# Designing a minibinder for an AsnC family transcriptional regulator

The target is an AsnC family transcriptional regulator.

Target sequence: MDAIDRQLIDLLRDNARLPYAELARQVGLSAPAVHERVGKLESSGVIQGYRAEIHPEAVGLPLTAVIGIVHDSSGDTDGILEALREHREIESCYFMAGEESFLCKARVKTISDLERLIIELNRVKGVARTRTAIALSTKWEGRSQSASMERQASAASPG

Starting binder: SNDPDVFPIRFEVPIDELEEYMDEILSYIDEFAASSDLLEIRVSKFRRGGRPWLRIDVTFRRRQ

All structures and outcomes here are computed rather than measured, with each effect judged by comparing predicted interfaces.

## 1. L26V+E40N+I56L

The starting binder is our first reference. Its L26 (helix 1) rests against target S112, E115 and R116, its E40 (strand 2) against target R131, and its I56 (strand 3) against target I119.

Predicted affinity is about the same, and the reference stays. V26 and L56 keep their partners, as similar hydrophobic residues often do, while N40 leaves target R131.

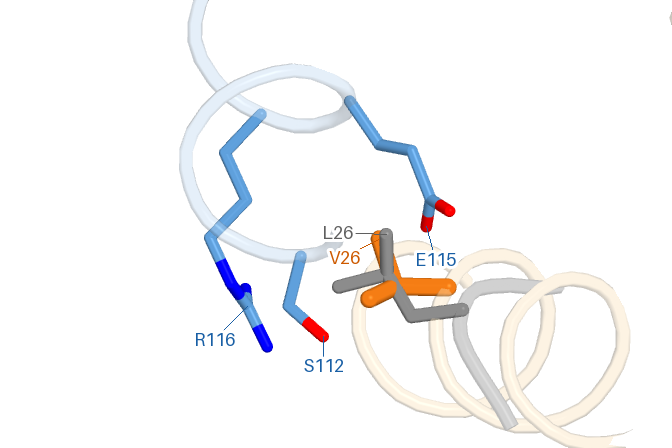
L26V beside target S112, E115 and R116, with the old side chain gray, the new one orange and target residues blue. Dashes in these pictures mark polar contacts in a single prediction; a bond that most other predictions lack is treated as absent in the text.

## 2. E19K+V43R+S44T

On strand 2, binder V43 contacts target I118 and N122 and pairs its backbone with target T130. Binder E19 (helix 1) and S44 only graze the target.

Predicted affinity decreases, so the mutations are dropped. The binder cannot be placed reliably; arginine may be too large for position 43.

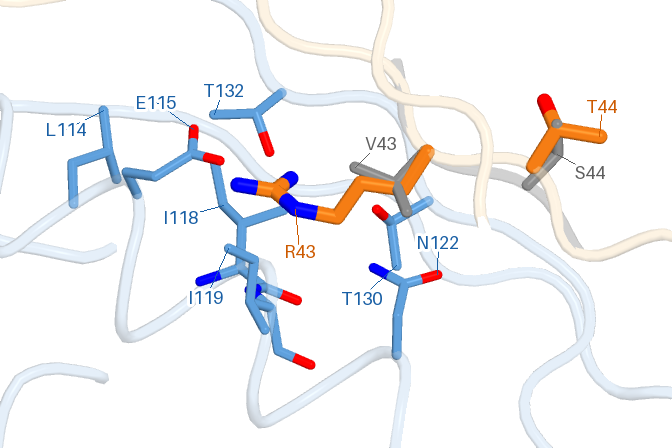
V43R+S44T overlaid on the earlier pose, near target I118, N122 and T130.

## 3. I29V+K45S+L54V

Binder K45 (strand 2) hydrogen-bonds to the backbone of target N122, V124 and V127. Binder I29 (helix 1) touches target E115, and binder L54 (strand 3) brushes target N122.

This combination is expected to hurt and is discarded. Its pose is uncertain, but serine is probably too short to replace lysine's hydrogen bonds.

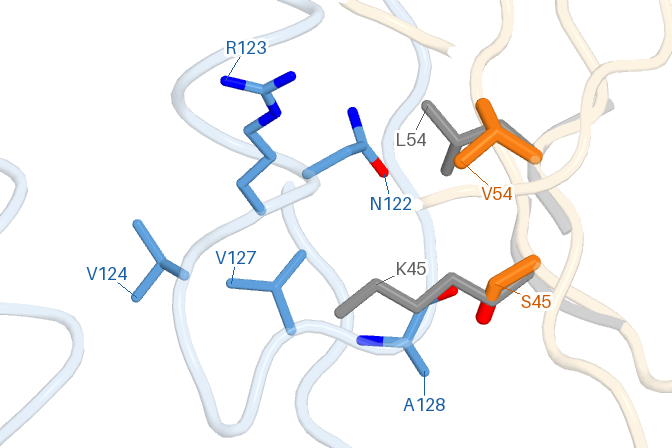
K45S+L54V overlaid on the earlier pose, near target N122, V124 and V127.

## 4. L26H+E40D+S44W

Binder L26 lies against the target helix, E40 touches target R131, and S44 skims target A128 and R129.

Predicted affinity holds level, leaving the reference in place. H26 hydrogen-bonds to target E115 and W44 leans on target R129, perhaps offsetting the contacts that positions 26 and 40 give up.

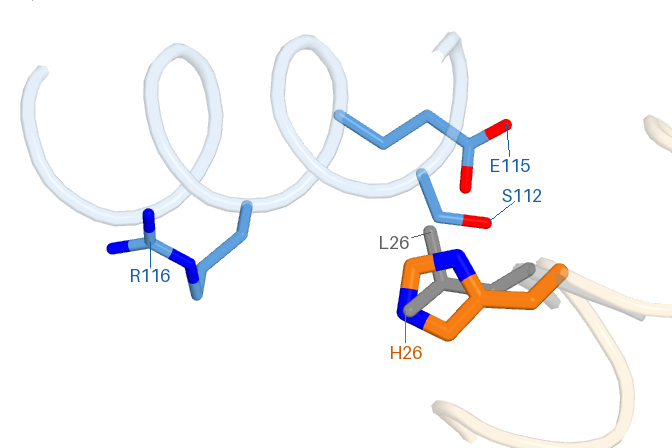
L26H beside target S112, E115 and R116.

## 5. E40Q+V43Y

Both sites are on binder strand 2, where E40 meets target R131 and V43 meets target I118 and N122.

Predicted affinity is lower, and neither mutation is kept. No dependable pose emerges, though bulk at position 43 is again a suspect.

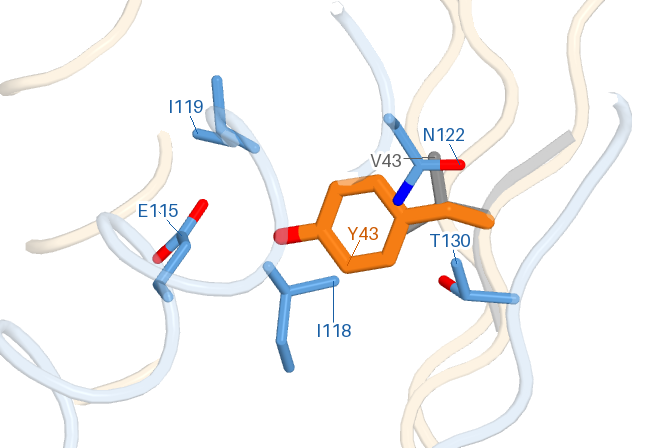
V43Y near target I118, N122 and T130.

## 6. E19W+D23I+I41L

In binder helix 1, E19 grazes target R123 and D23 forms a salt bridge with target R116. On strand 2, I41 contacts target I118 and pairs with the backbone of target T132.

The set is expected to hurt and is rejected. New contacts are unclear; losing the salt bridge or reshaping position 41 could be responsible.

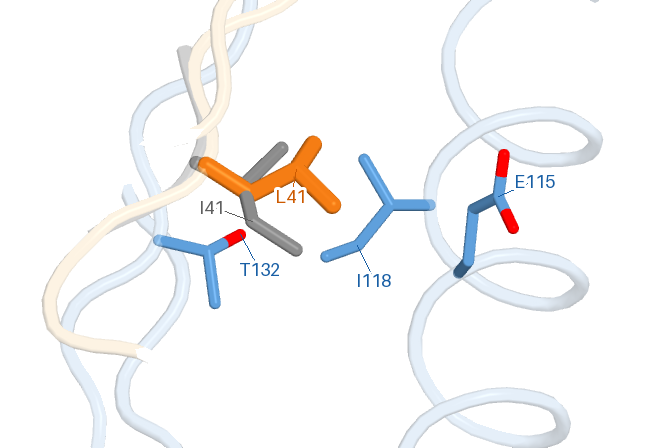
I41L near target E115, I118 and T132.

## 7. L38M+V43Y+L54I

Binder L38 (strand 2) nestles against target I111 and I134, while binder V43 and L54 lie by target N122.

Predicted affinity decreases, so the reference stands. The pose is unreliable, but every design with a large residue at 43 has fared worse, which suggests crowding.

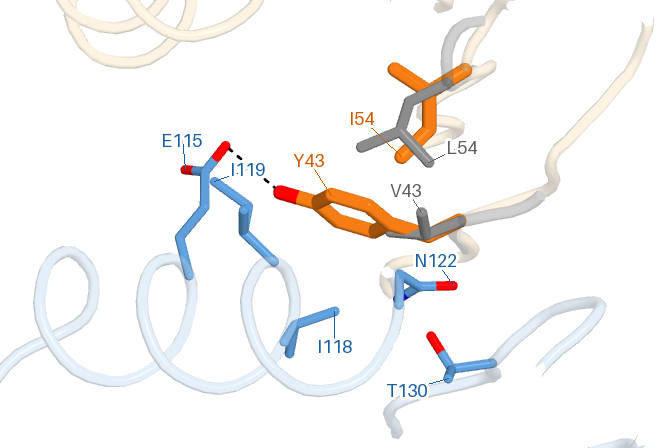
V43Y+L54I near target I118, I119 and N122.

## 8. D30N+I56L

Binder D30 (helix 1) hydrogen-bonds to target S112, and I56 touches target I119.

Little changes in predicted affinity, and the pair is not adopted. Both substitutions are conservative, although the modelled placement is too uncertain to show whether the contacts survive.

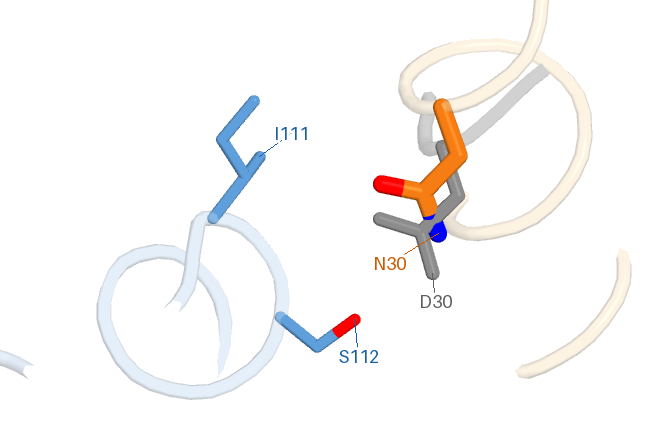
D30N beside target I111 and S112.

## 9. E40Y+R42K+I56K

Binder E40 and R42 both touch target R131 from strand 2, with R42 bringing like charges together. Binder I56 contacts target I119.

Predicted affinity is similar, so the reference remains. Y40 meets target A133, K56 forms a salt bridge with target E115, and K42 keeps a positive charge by target R131. Gains and losses may cancel.

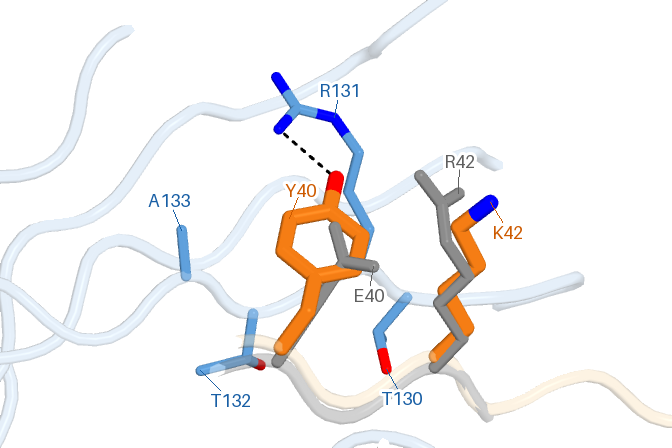
E40Y+R42K near target R131 and A133.

## 10. L26R+I41M

Binder L26 faces target S112, E115 and R116, while I41 faces target I118.

The pair is expected to be roughly neutral and is left behind. Methionine preserves hydrophobic character, but without a trustworthy pose, contacts cannot explain why arginine is tolerated.

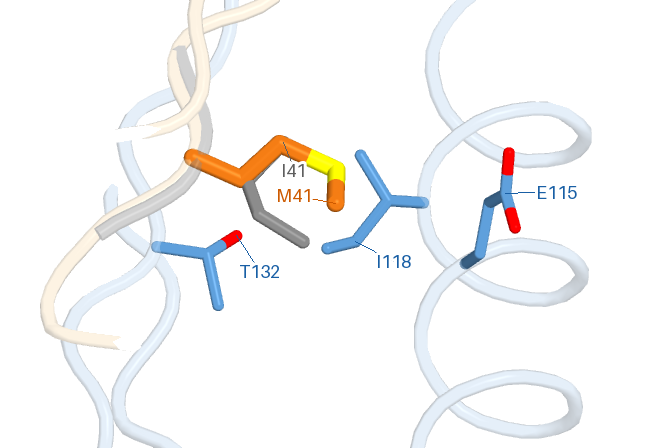
I41M near target E115, I118 and T132.

## 11. L38K+E40D

Binder L38 covers target I111 and I134, and E40 adjoins target R131.

With predicted affinity lower, both mutations are dropped. The geometry is uncertain. Since E40D also appears in the neutral design 4, the likelier cause is a charged lysine facing hydrophobic isoleucines.

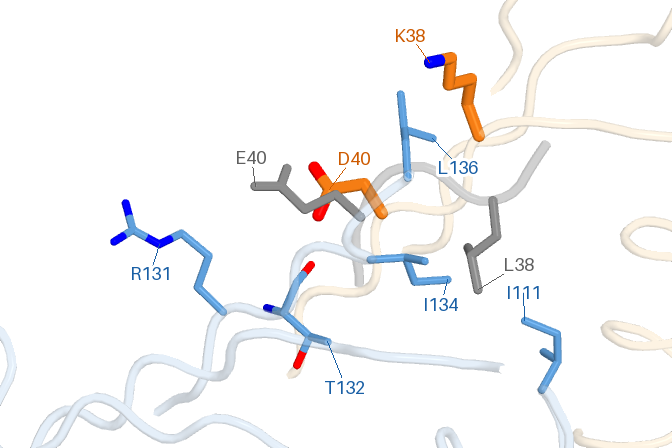
L38K+E40D near target I111, R131 and I134.

## 12. V43T

Binder V43 sits against target I118 and N122, its backbone paired with target T130.

Predicted affinity is far higher, and this design becomes the reference. T43 keeps the backbone pairing and adds hydrogen bonds to target N122 and T130. Threonine is about the size of valine, so its hydroxyl probably reaches these polar partners without crowding. Elsewhere, binder E19 gains a salt bridge with target R116.

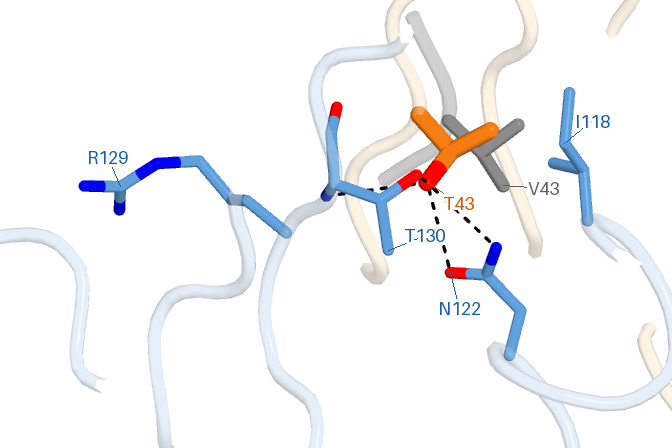
V43T among target I118, N122, R129 and T130.

## 13. Y28V+T43V+V58N

Binder Y28 (helix 1) and V58 (strand 3) make no consistent target contact, whereas T43 hydrogen-bonds to target N122 and T130.

Predicted affinity increases, and all three mutations enter the reference. The restored V43 loses threonine's side-chain hydrogen bonds, but N58 gains one to target E115, and binder D30 regains its bond to target S112. Y28V and V58N together appear to outweigh the reversal. N58 offers the visible explanation, though its effect is not isolated.

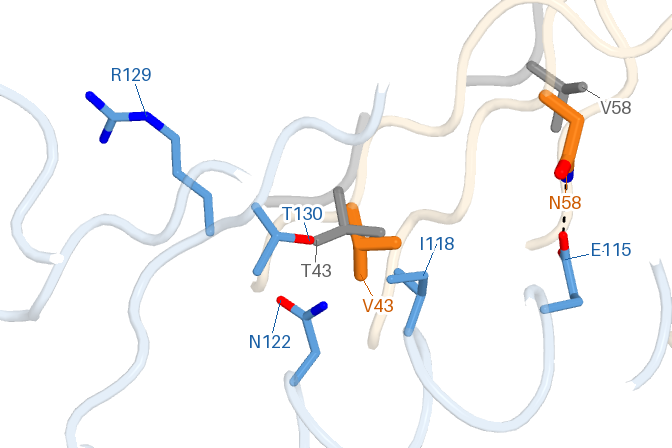
T43V+V58N near target E115, N122 and T130.

## 14. I41G

Binder I41 now fits against target L114, E115 and I118, still pairing with the backbone of target T132.

Predicted affinity decreases sharply, so isoleucine stays. No reliable pose is found. Glycine removes the whole side chain, probably leaving a cavity and loosening the strand.

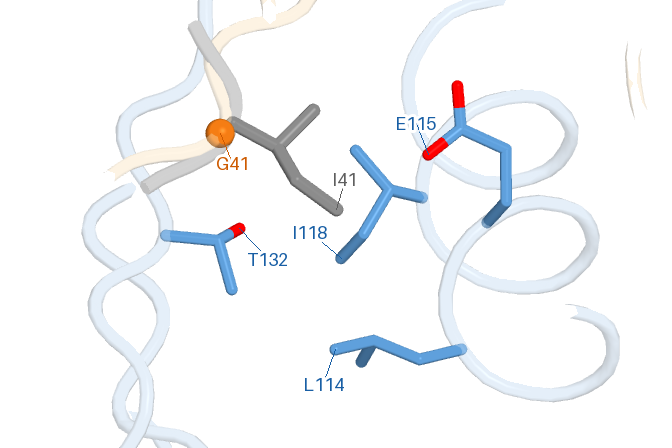
I41G overlaid on the earlier pose, near target L114, E115, I118 and T132.

## 15. L26F+L38F

Binder L26 touches target S112 and E115, and L38 touches target I111 and I134.

The pair is expected to hurt, and both leucines are retained. The phenylalanines keep those partners, but binder I29 loses target E115 and K45 loses its bond to target V124. The larger rings may shift the surrounding fit.

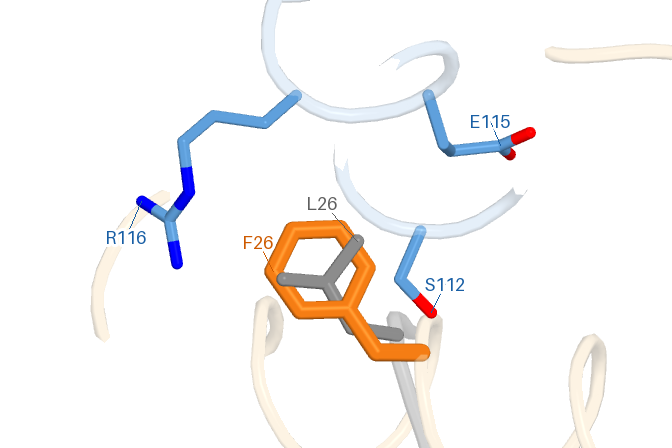
L26F beside target S112, E115 and R116.

## 16. E24L+R42M

Binder E24 (helix 1) has no lasting target contact, while R42 lies against the likewise positive target R131.

This pair is expected to help and joins the reference. L24 also has no steady partner, and M42 keeps the contact with target R131 without the charge. Relief of repulsion would fit the lack of gain with lysine in design 9, but E24L may contribute too.

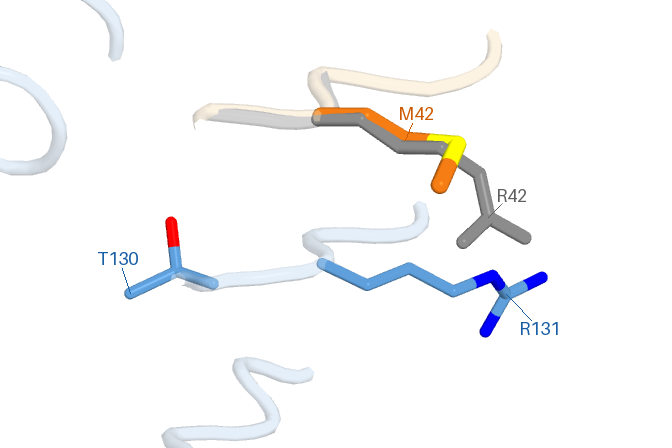
R42M beside target T130 and R131.

## 17. L26K

In this reference, binder L26 spans target S112, E115 and R116.

Predicted affinity is much lower, and the mutation is rejected. K26 touches only target S112, and binder A33 and I41 lose contact with target I111 and E115, respectively. Disrupted packing seems a better explanation than charge alone, since arginine is tolerated in the different background of design 10.

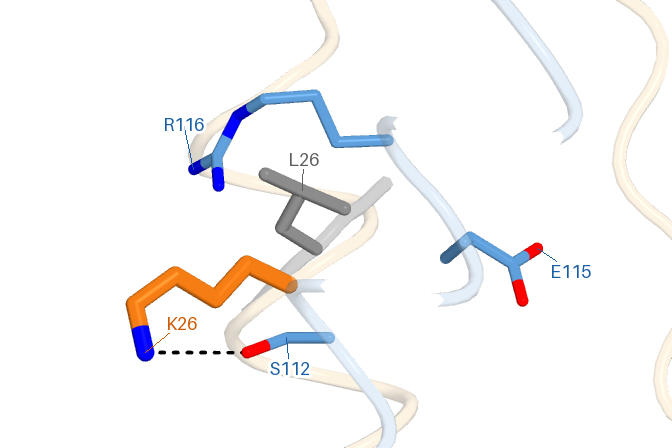
L26K beside target S112, E115 and R116.

## What this target wants from a binder

Design 16 is the best overall. It differs from the start by E24L+Y28V+R42M+V58N, has far higher predicted affinity, and has a confidently modelled interface.

Final binder: SNDPDVFPIRFEVPIDELEEYMDLILSVIDEFAASSDLLEIMVSKFRRGGRPWLRIDNTFRRRQ

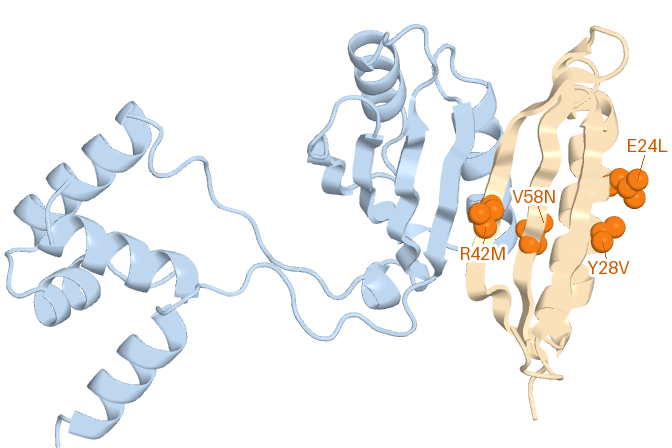
The final complex, with the target pale blue, the binder pale orange and side chains that differ from the start as orange spheres.

The predictions favor a binder strand whose positions 39, 41 and 43 pair with the backbone of target I134, T132 and T130. Along it, they favor hydrophobic L38 and I41, probably an uncharged residue at 42, and a long hydrogen-bond donor such as K45. Position 43 suits a small branched side chain. Threonine is expected to help greatly in the starting binder but is untested alongside the final mutations.

Against the target helix, the predictions favor leucine at binder position 26, supported by hydrophobic L18, M22 and I56 around target I119. Polar binder residues D30 and N58 supply hydrogen bonds to target S112 and E115.

The clearest mutations to avoid are I41G and L26K, each tested alone. Evidence from combinations also argues against large residues at 43, lysine at 38, serine at 45, and phenylalanine at both 26 and 38.